# Substitutions in a minibinder against a phage gp6-like head-tail connector protein

The target was a phage gp6-like head-tail connector protein from Bacilli.

Target sequence: MAILDDLKELLEIDLEEQIYDKQLLLYANGGIAYLKNNAIPVTRIDNTTDKWSGLKDDDSDIVIQWLHLYCLQRYDRTLMSSSGTTQEWIDSEMSNLIMQLKVRYDREVI

Starting binder sequence: SRRSEARRRRLLSAMRAWAREHNVRFTFRRDGDTFEFEFRPTPDSSISEEQLDRYFRLFRRLFKLVSQ

Co-folded model of the target and the binder:
Amino acid sequence: MAILDDLKELLEIDLEEQIYDKQLLLYANGGIAYLKNNAIPVTRIDNTTDKWSGLKDDDSDIVIQWLHLYCLQRYDRTLMSSSGTTQEWIDSEMSNLIMQLKVRYDREVI
Amino acid sequence: SRRSEARRRRLLSAMRAWAREHNVRFTFRRDGDTFEFEFRPTPDSSISEEQLDRYFRLFRRLFKLVSQ
């Protein structure tokens, strides 16, 4: 199953509904660039990409959870702007997820 | 795991804070291996039914993810 499809399911977007696909890929690839700059071995995706070969074990699930939150903040901005406490939790969770990944892949974090 | 438990506790704290912010009564219950959430607006709440449902679905989805 493609990574884009995983993100659509997490965002509760029907897989058959394609009108948001380009927008979601733009957001996801922006997040992937950020992860690359933090030493996570991920590359940009298209609508057919189903894995990152540089990741170990279940680490792709952690990346997908991070990307889900990254995309959520951009895709559903009206919902996010209505709760500062929800936004704070999302920021904290994304911080925890990226640190979890950096411990495994970033040799500067020991 | 300890990581999942800490993530769950932080999310529950955010859900309770959200409920207070919107005058919504939040209850959380564990029944064996399942978790049940209820959000019920108080008479003082100005939250719309649509917004309540969107947040309920969001929090349920997030809780499922942090519990994996």
């Amino acid at each position: 199953m493609a990574i884009l499809d995983d993100l659509k399911e997490l965002l509760e977007i029907d897989l058959e509904e394609q009108i948001y696909d380009k927008q979601l890929l733009l957001y996801a690839n922006g997040g992937i660039a950020y992860l690359k700059n933090n030493a996570i071995p991920v590359t940009r995706i298209d609508n057919t990409t189903d894995k990152w070969s540089g990741l170990k074990d279940d680490d792709s699930d952690i990346v997908i959870q991070w990307l889900h939150l990254y995309c959520l903040q951009r895709y559903d901005r009206t919902l996010m702007s209505s709760s500062g406490t929800t936004q704070e939790w999302i920021d904290s969770e994304m911080s925890n997820l990226i640190m979890q990944l950096k411990v495994r892949y970033d040799r500067e974090v020991i | 795991s300890r990581r999942s438990e800490a993530r769950r506790r932080r999310l529950l704290s955010a859900m309770r804070a959200w409920a207070r912010e919107h005058n919504v009564r939040f209850t959380f219950r564990r029944d064996g291996d399942t978790f049940e959430f209820e959000f019920r607006p108080t008479p003082d709440s100005s939250i719309s039914e649509e917004q309540l449902d969107r947040y309920f679905r969001l929090f349920r989805r997030l809780f499922k993810l942090v519990s994996q």

All structures and outcomes here were computed predictions, not laboratory measurements.

## 1. Y55H

When Y55H was modeled, the stability of the complex was essentially unaffected. In the binder's second helix, Tyr55 had rested against target Leu79, Ser83 and Thr86, hydrogen bonding to Ser82 and the backbone of Leu79 and Ser83. The smaller histidine kept only the Leu79 packing and the Ser82 bond, and binder Gln51 lost its own bond to Ser82. The contacts did not explain why these losses cost so little. The starting design remained the parent sequence.

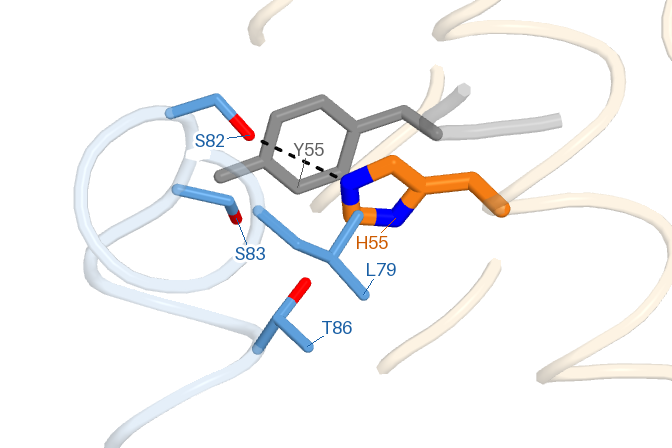
Y55H beside target Leu79, Ser82, Ser83 and Thr86, with the old side chain gray, the new one orange and target residues blue. Throughout, dashed lines are the polar contacts of just the one model drawn; the text follows the consensus of the predictions, so the two can differ.

## 2. A14P

With A14P in place, predicted binding was weaker than for the parent sequence. Ala14, in the binder's first helix, had touched target Trp89, but the mutant could not be placed reliably on the target. Proline lacks the backbone NH that a helix needs, so it probably distorted this segment. It was not kept.

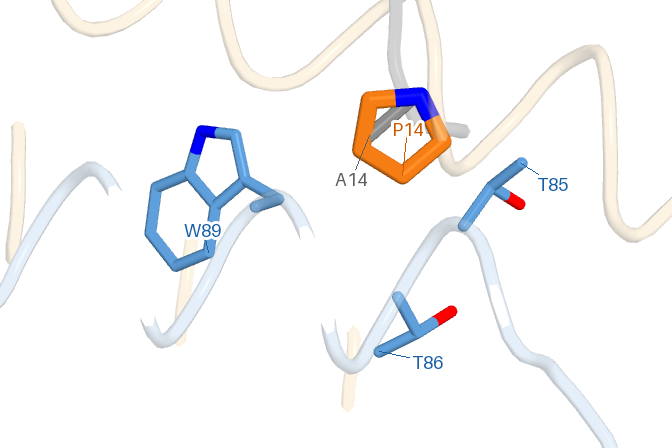
A14P near target Thr85, Thr86 and Trp89.

## 3. R3F

R3F, applied to this binder, yielded a tighter predicted binder. Near the start of the first helix, both the old arginine and the new phenylalanine lay against target Gln100. With the partner unchanged, the contacts offered little explanation, although a flat, uncharged ring may have covered that surface more favorably than a flexible, charged chain. This mutant became the parent sequence.

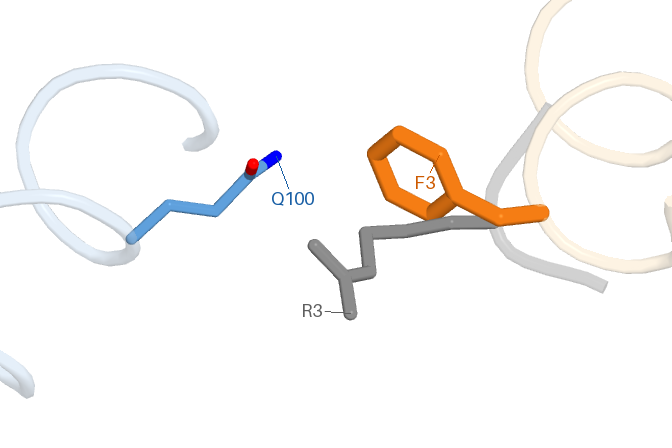
R3F next to target Gln100.

## 4. R7P, A14G, L58T and R61K

Following R7P, A14G, L58T and R61K, the modeled complex was far less stable, and no dependable binding geometry emerged. In the binder's first helix, Arg7 had hydrogen bonded to target Gln65 and paired with Glu93, while Ala14 met Trp89. In the second, Leu58 had touched target Leu72, and Arg61 had formed a salt bridge with Glu12 and a hydrogen bond to the Leu10 backbone, leaning on both residues.

Proline and glycine could have weakened the helix, threonine offered less nonpolar surface, and lysine kept the charge without arginine's spread of hydrogen bond donors. The blame could not be divided, and all four were dropped.

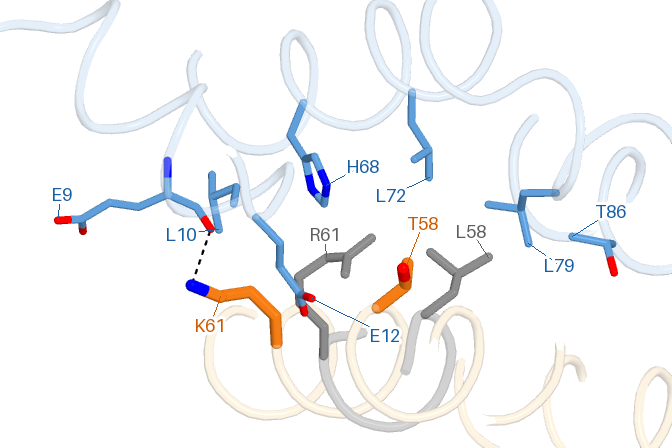
R61K and L58T with target Glu9, Leu10, Glu12, His68, Leu72, Leu79 and Thr86.

## 5. L11H and A14S

Together, L11H and A14S seemed to diminish predicted affinity sharply, leaving the binder's position uncertain. Binder Leu11 and Ala14, a helical turn apart, had both contacted target Trp89. Making both more polar probably spoiled the nonpolar cover over its indole ring, though neither substitution was tested alone. The parent sequence stayed.

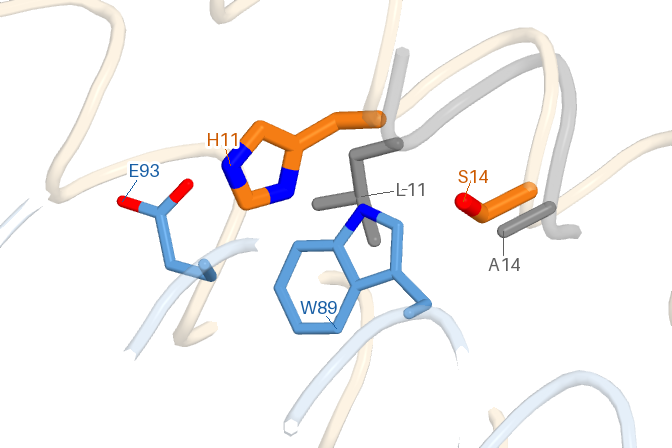
A14S and L11H near target Trp89 and Glu93.

## 6. E21M

Benchmarked against the parent sequence, the E21M mutant ranked far lower for predicted binding and had no reliable docked arrangement. Glu21, toward the end of the binder's first helix, had hydrogen bonded to target Ser83 and Thr85. Methionine has a similar reach but cannot replace a carboxylate as an acceptor, which suggested that these bonds were an important anchor. Glu21 was retained.

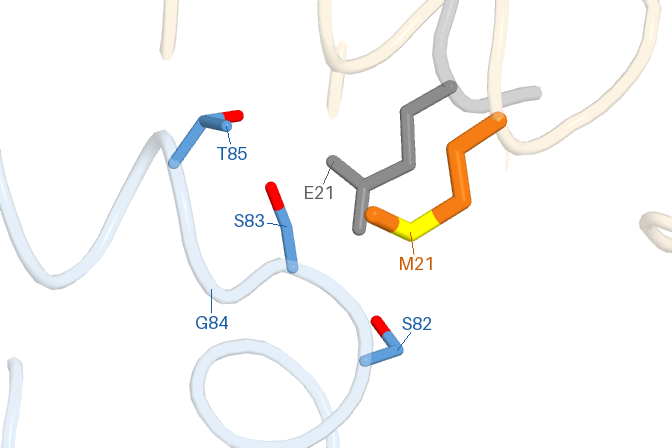
E21M beside target Ser82, Ser83, Gly84 and Thr85.

## 7. F3L, R7V, R54K and R61Y

When F3L, R7V, R54K and R61Y were modeled, the complex was severely destabilized, with no trustworthy structure. The substitutions removed the binder's ring at target Gln100 and the arginines that had paired with target Glu93, Asp76 and Glu12, respectively. Lysine might still have reached Asp76, but valine and tyrosine could not form salt bridges. Lost charge pairing was a plausible cause, and the set was discarded.

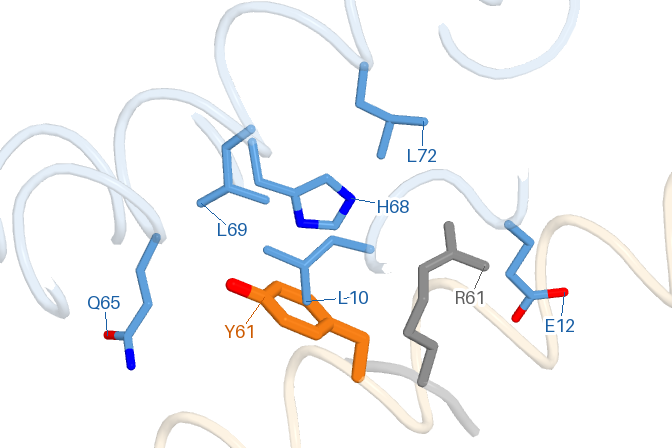
R61Y with target Leu10, Glu12, Gln65, His68, Leu69 and Leu72.

## 8. Q51M

With Q51M in place, binding was predicted to be stronger than for the parent sequence. Gln51, early in the binder's second helix, had hydrogen bonded to target Ser82, whereas methionine settled against target Leu79. An exposed hydrogen bond competes with water, so covering a leucine with a flexible nonpolar chain was probably the better trade. Met51 was carried forward.

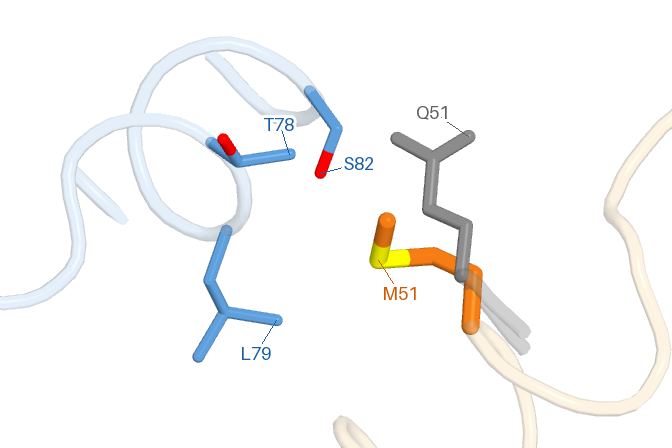
Q51M near target Thr78, Leu79 and Ser82.

## 9. M51E and Y55R

M51E and Y55R, applied together, yielded a much looser predicted binder whose placement was unresolved. Binder Met51 and Tyr55 had both covered target Leu79, and the tyrosine had also bonded to its backbone and to Ser82 while touching Ser83 and Thr86. Two charged side chains probably suited this uncharged patch poorly. Neither was kept.

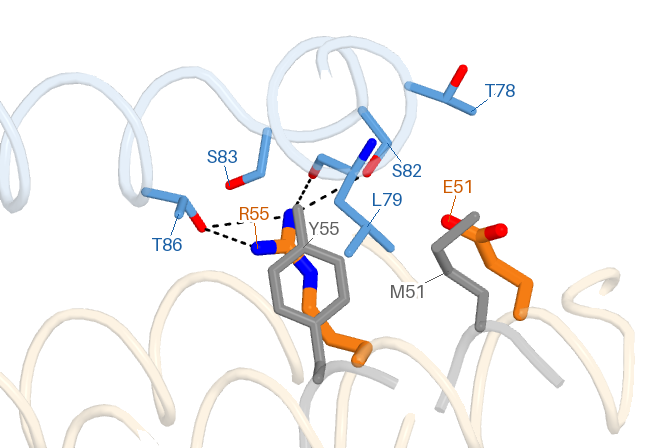
Y55R and M51E with target Thr78, Leu79, Ser82, Ser83 and Thr86.

## 10. W18I, E21R, R61Q and L65S

Following W18I, E21R, R61Q and L65S, the predicted complex was far less stable and could not be modeled with confidence. Binder Trp18 had only grazed target Ser83, Thr85 and Thr86. The other substitutions had more to disturb: binder Glu21's acceptor for target Ser83 and Thr85 became a donor, Arg61 lost the charge that paired with target Glu12, and Leu65, which had touched target Leu10, became small and polar. Any of these could have contributed, and the parent sequence stood.

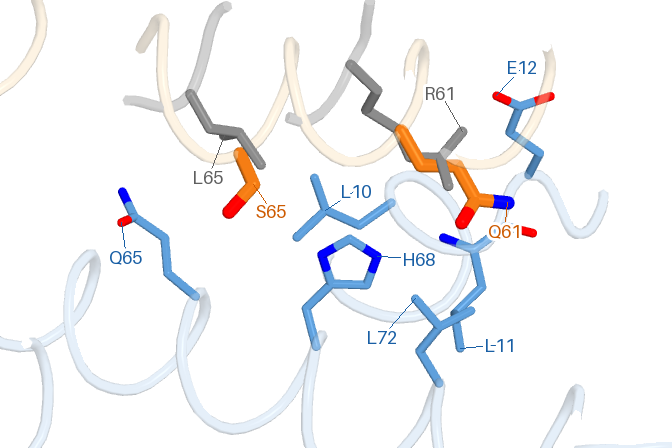
R61Q and L65S with target Leu10, Leu11, Glu12, Gln65, His68 and Leu72.

## 11. L62K

L62K seemed to reduce predicted affinity greatly, and no convincing complex formed. From the binder's second helix, Leu62 had pressed against target Trp89. Lysine would have brought a charge into this largely nonpolar spot, likely paying to shed water without finding an acidic partner. It was rejected.

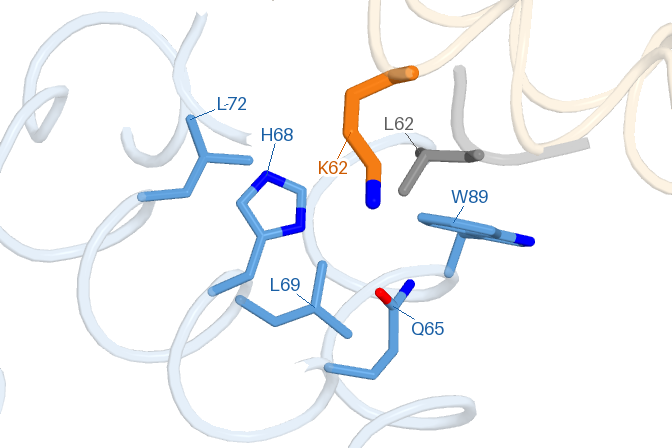
L62K among target Gln65, His68, Leu69, Leu72 and Trp89.

## 12. R10M, A17Y, L58M and L65G

Benchmarked against the parent sequence, the mutant with R10M, A17Y, L58M and L65G ranked far lower for predicted binding, and its orientation was uncertain. Binder Arg10 had paired with target Glu93, Ala17 had sat against Thr85, and Leu65 had met Leu10. Binder Leu58 had only brushed target Leu72, Leu79, Met80 and Thr86. A lost salt bridge, crowding by tyrosine and a gap left by glycine were all possible causes. Nothing was carried forward.

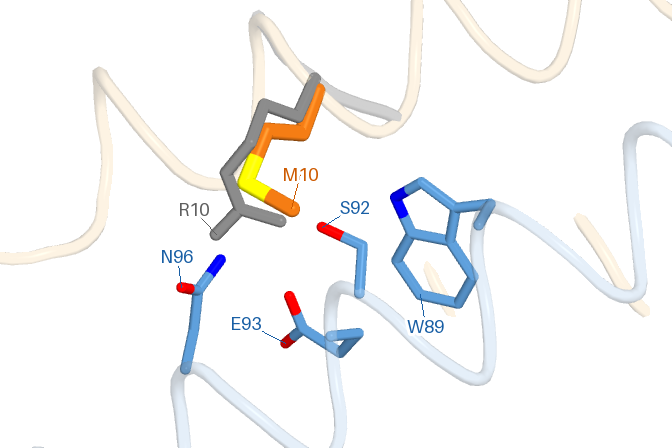
R10M, with the mutant overlaid on the earlier design's pose, near target Trp89, Ser92, Glu93 and Asn96.

## 13. R10F, L11V, H22S and R61I

When R10F, L11V, H22S and R61I were modeled, the complex was strongly destabilized and lacked a well-defined arrangement. Nonpolar residues replaced the binder arginines that had paired with target Glu93 and Glu12. Valine shortened the side chain facing target Trp89, and serine might not have reached the target Ser82 backbone as binder His22 had. These effects could not be separated, and the parent sequence was unchanged.

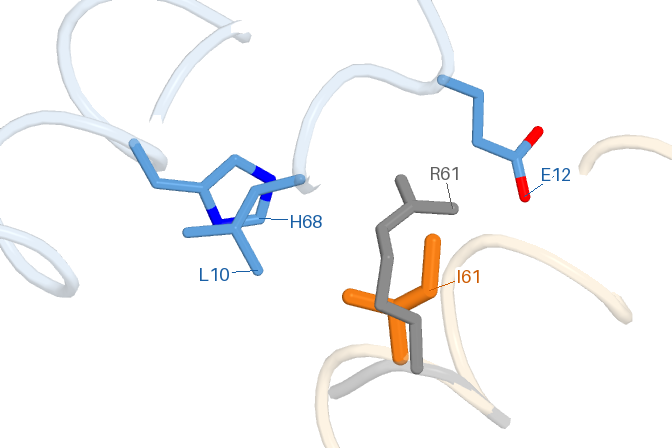
R61I, with the mutant superimposed on the earlier design's pose, beside target Leu10, Glu12 and His68.

## 14. R10T and E21D

With R10T and E21D in place, predicted binding was far weaker than for the parent sequence, with no credible binding mode. Threonine could not reproduce binder Arg10's salt bridge to target Glu93. Aspartate kept the charge of binder Glu21 but, being one carbon shorter, may have fallen short of target Ser83 and Thr85. Both were dropped.

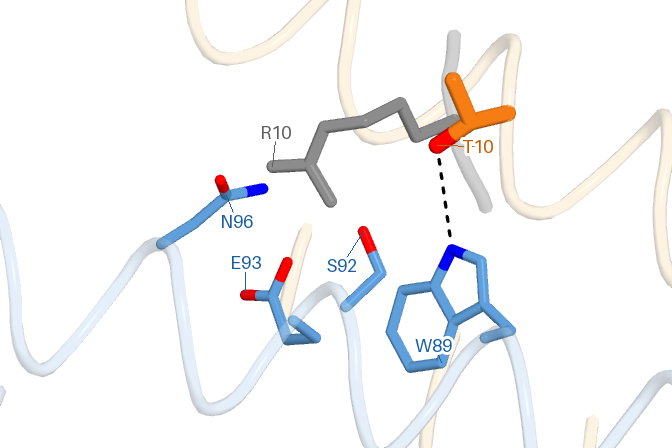
R10T near target Trp89, Ser92, Glu93 and Asn96.

## 15. R10S and L11D

R10S and L11D, applied to this binder, yielded a much looser predicted binder. Binder Ser10 made no consistent target contact, so the salt bridge from this position to target Glu93 was gone. Binder Asp11 touched target Trp89, as leucine had, and even hydrogen bonded to it, but its negative charge sat close to Glu93. Trading attraction for repulsion there probably hurt.

The interface also shifted. Binder Met15 and Phe59 reached target Trp89 and Arg61 bonded to target His68, while binder Phe3, Arg7 and Ala17 lost contacts with target Gln100, Gln65 and Thr85, respectively. The mutant was not kept.

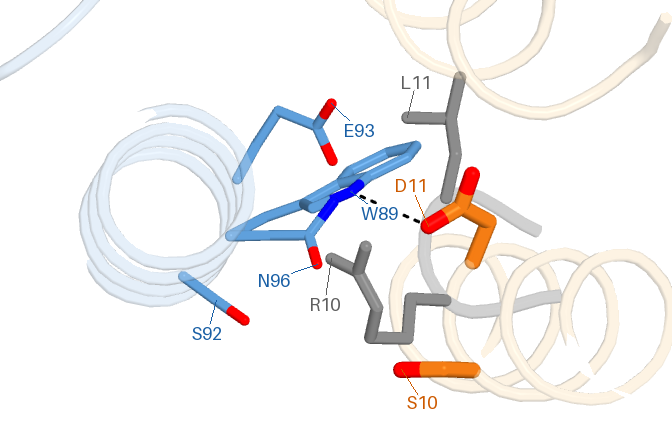
L11D and R10S with target Trp89, Ser92, Glu93 and Asn96.

## 16. A14F and A17G

Following A14F and A17G, the modeled complex was far more stable. Binder Ala14 had touched only target Trp89, whereas phenylalanine spread across Thr85, Thr86 and Trp89. A turn further on, binder Gly17 merely skimmed target Thr85, where alanine had rested. The ring probably filled unused space and glycine may have made room, but neither was tested alone.

Binder Glu21 gained packing and a backbone hydrogen bond with target Thr85, and binder Arg7 reached target Leu97. Binder His22 lost its bond to the target Ser82 backbone, and Arg54 and Tyr55 drew away from target Leu79 and Ser83, respectively. This mutant became the parent sequence.

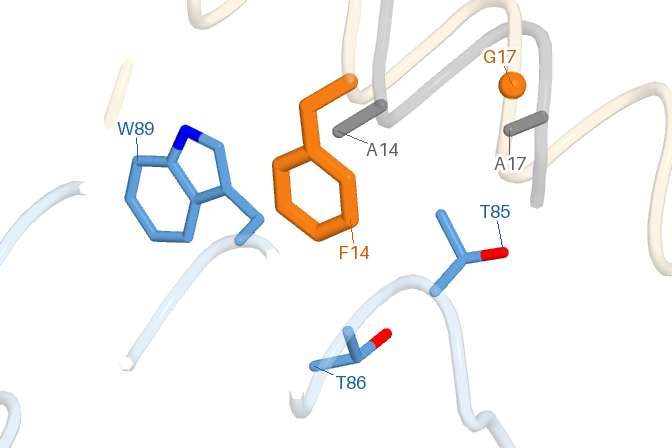
A14F and A17G beside target Thr85, Thr86 and Trp89.

## 17. W18F

W18F seemed to diminish predicted affinity. In the binder's first helix, Trp18 had made only glancing contact with target Ser83, Thr85 and Thr86. Phenylalanine sat more firmly against Ser83, and binder Arg54 regained target Leu79. However, binder Tyr55 lost a hydrogen bond to target Thr86, and binder Leu58 lost touch with Leu79. Those indirect losses may have outweighed the gains in this background, and the parent sequence kept Trp18.

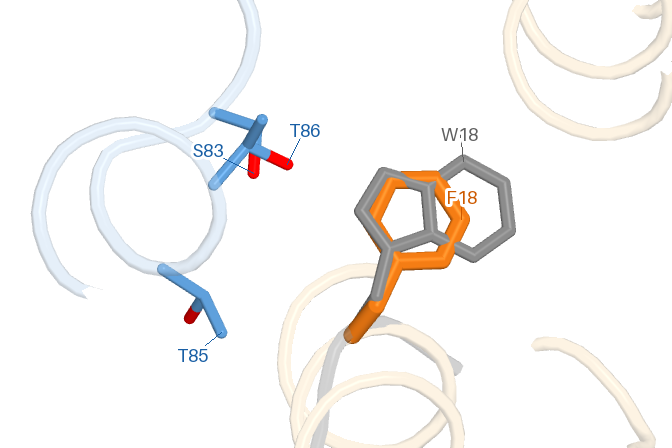
W18F near target Ser83, Thr85 and Thr86.

## 18. W18F, Y55H, R60A and L62Y

Benchmarked against the parent sequence, the mutant with W18F, Y55H, R60A and L62Y ranked higher for predicted binding and was adopted. Binder Leu62 had touched only target Trp89. Tyrosine kept that contact, extended to Gln65, His68 and Leu69, and hydrogen bonded to His68 and the Gln65 backbone.

Binder Phe18 lay against target Ser83 and Thr85. Binder His55 lost tyrosine's bond to the target Leu79 backbone but still touched Leu79 and Thr86 and bonded to Ser82 and Thr86. Binder position 60 had no consistent target contact before or after. Elsewhere, binder Phe14 exchanged target Thr86 for Glu88 and Ser92, His22 met target Ser83, and Glu21 and Leu58 lost packing with target Thr85 and Leu79, respectively.

Since W18F alone had been unfavorable and Y55H neutral in an earlier background, L62Y was a likely contributor, but R60A or the combination could also have mattered.

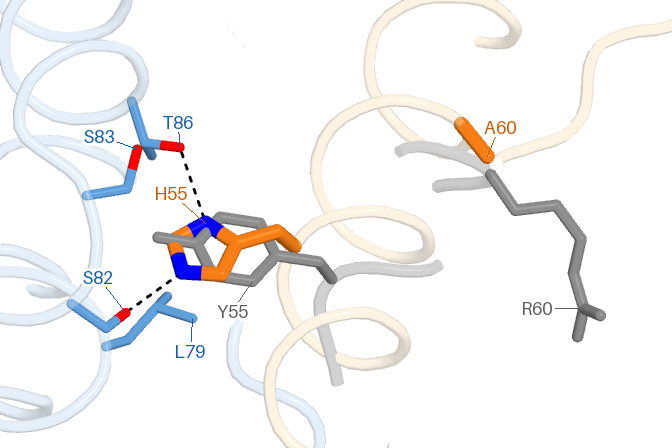
Y55H and R60A with target Leu79, Ser82, Ser83 and Thr86.

## What the predictions favored

The best design carried R3F, A14F, A17G, W18F, Q51M, Y55H, R60A and L62Y. Its interface was modeled confidently, and its predicted binding was far better than that of the starting design.

Final binder sequence: SRFSEARRRRLLSFMRGFAREHNVRFTFRRDGDTFEFEFRPTPDSSISEEMLDRHFRLFARYFKLVSQ

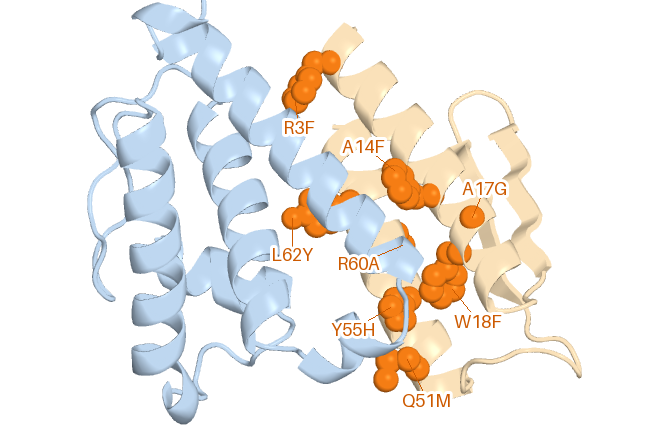
The final complex, with the target pale blue, the binder pale orange and side chains that differ from the start as orange spheres.

The predictions favored nonpolar and aromatic cover around target Trp89, supplied by binder Leu11, Phe14, Leu58, Phe59 and Tyr62, whose hydroxyl could also bond nearby. Phenylalanine suited binder position 3, against target Asn96, Leu97 and Gln100. Target Leu79 was well served by methionine at binder position 51 and tyrosine or histidine at 55.

Around that core, the favored designs kept binder Glu21 bonded to the target's Ser83 to Thr85 stretch. They also kept arginines facing the target's acids: Arg7 at Glu93, Arg54 at Asp76, and Arg57 and Arg61 at Glu12. Binder Arg10 ended up against target Asn96, and every mutant replacing it fared badly, though always alongside other substitutions.

The clearest things to avoid were proline at binder position 14, methionine in place of Glu21 and lysine at 62. Combined substitutions also argued, less directly, against stripping the arginines, placing an acid near target Glu93 or crowding target Leu79 with charges.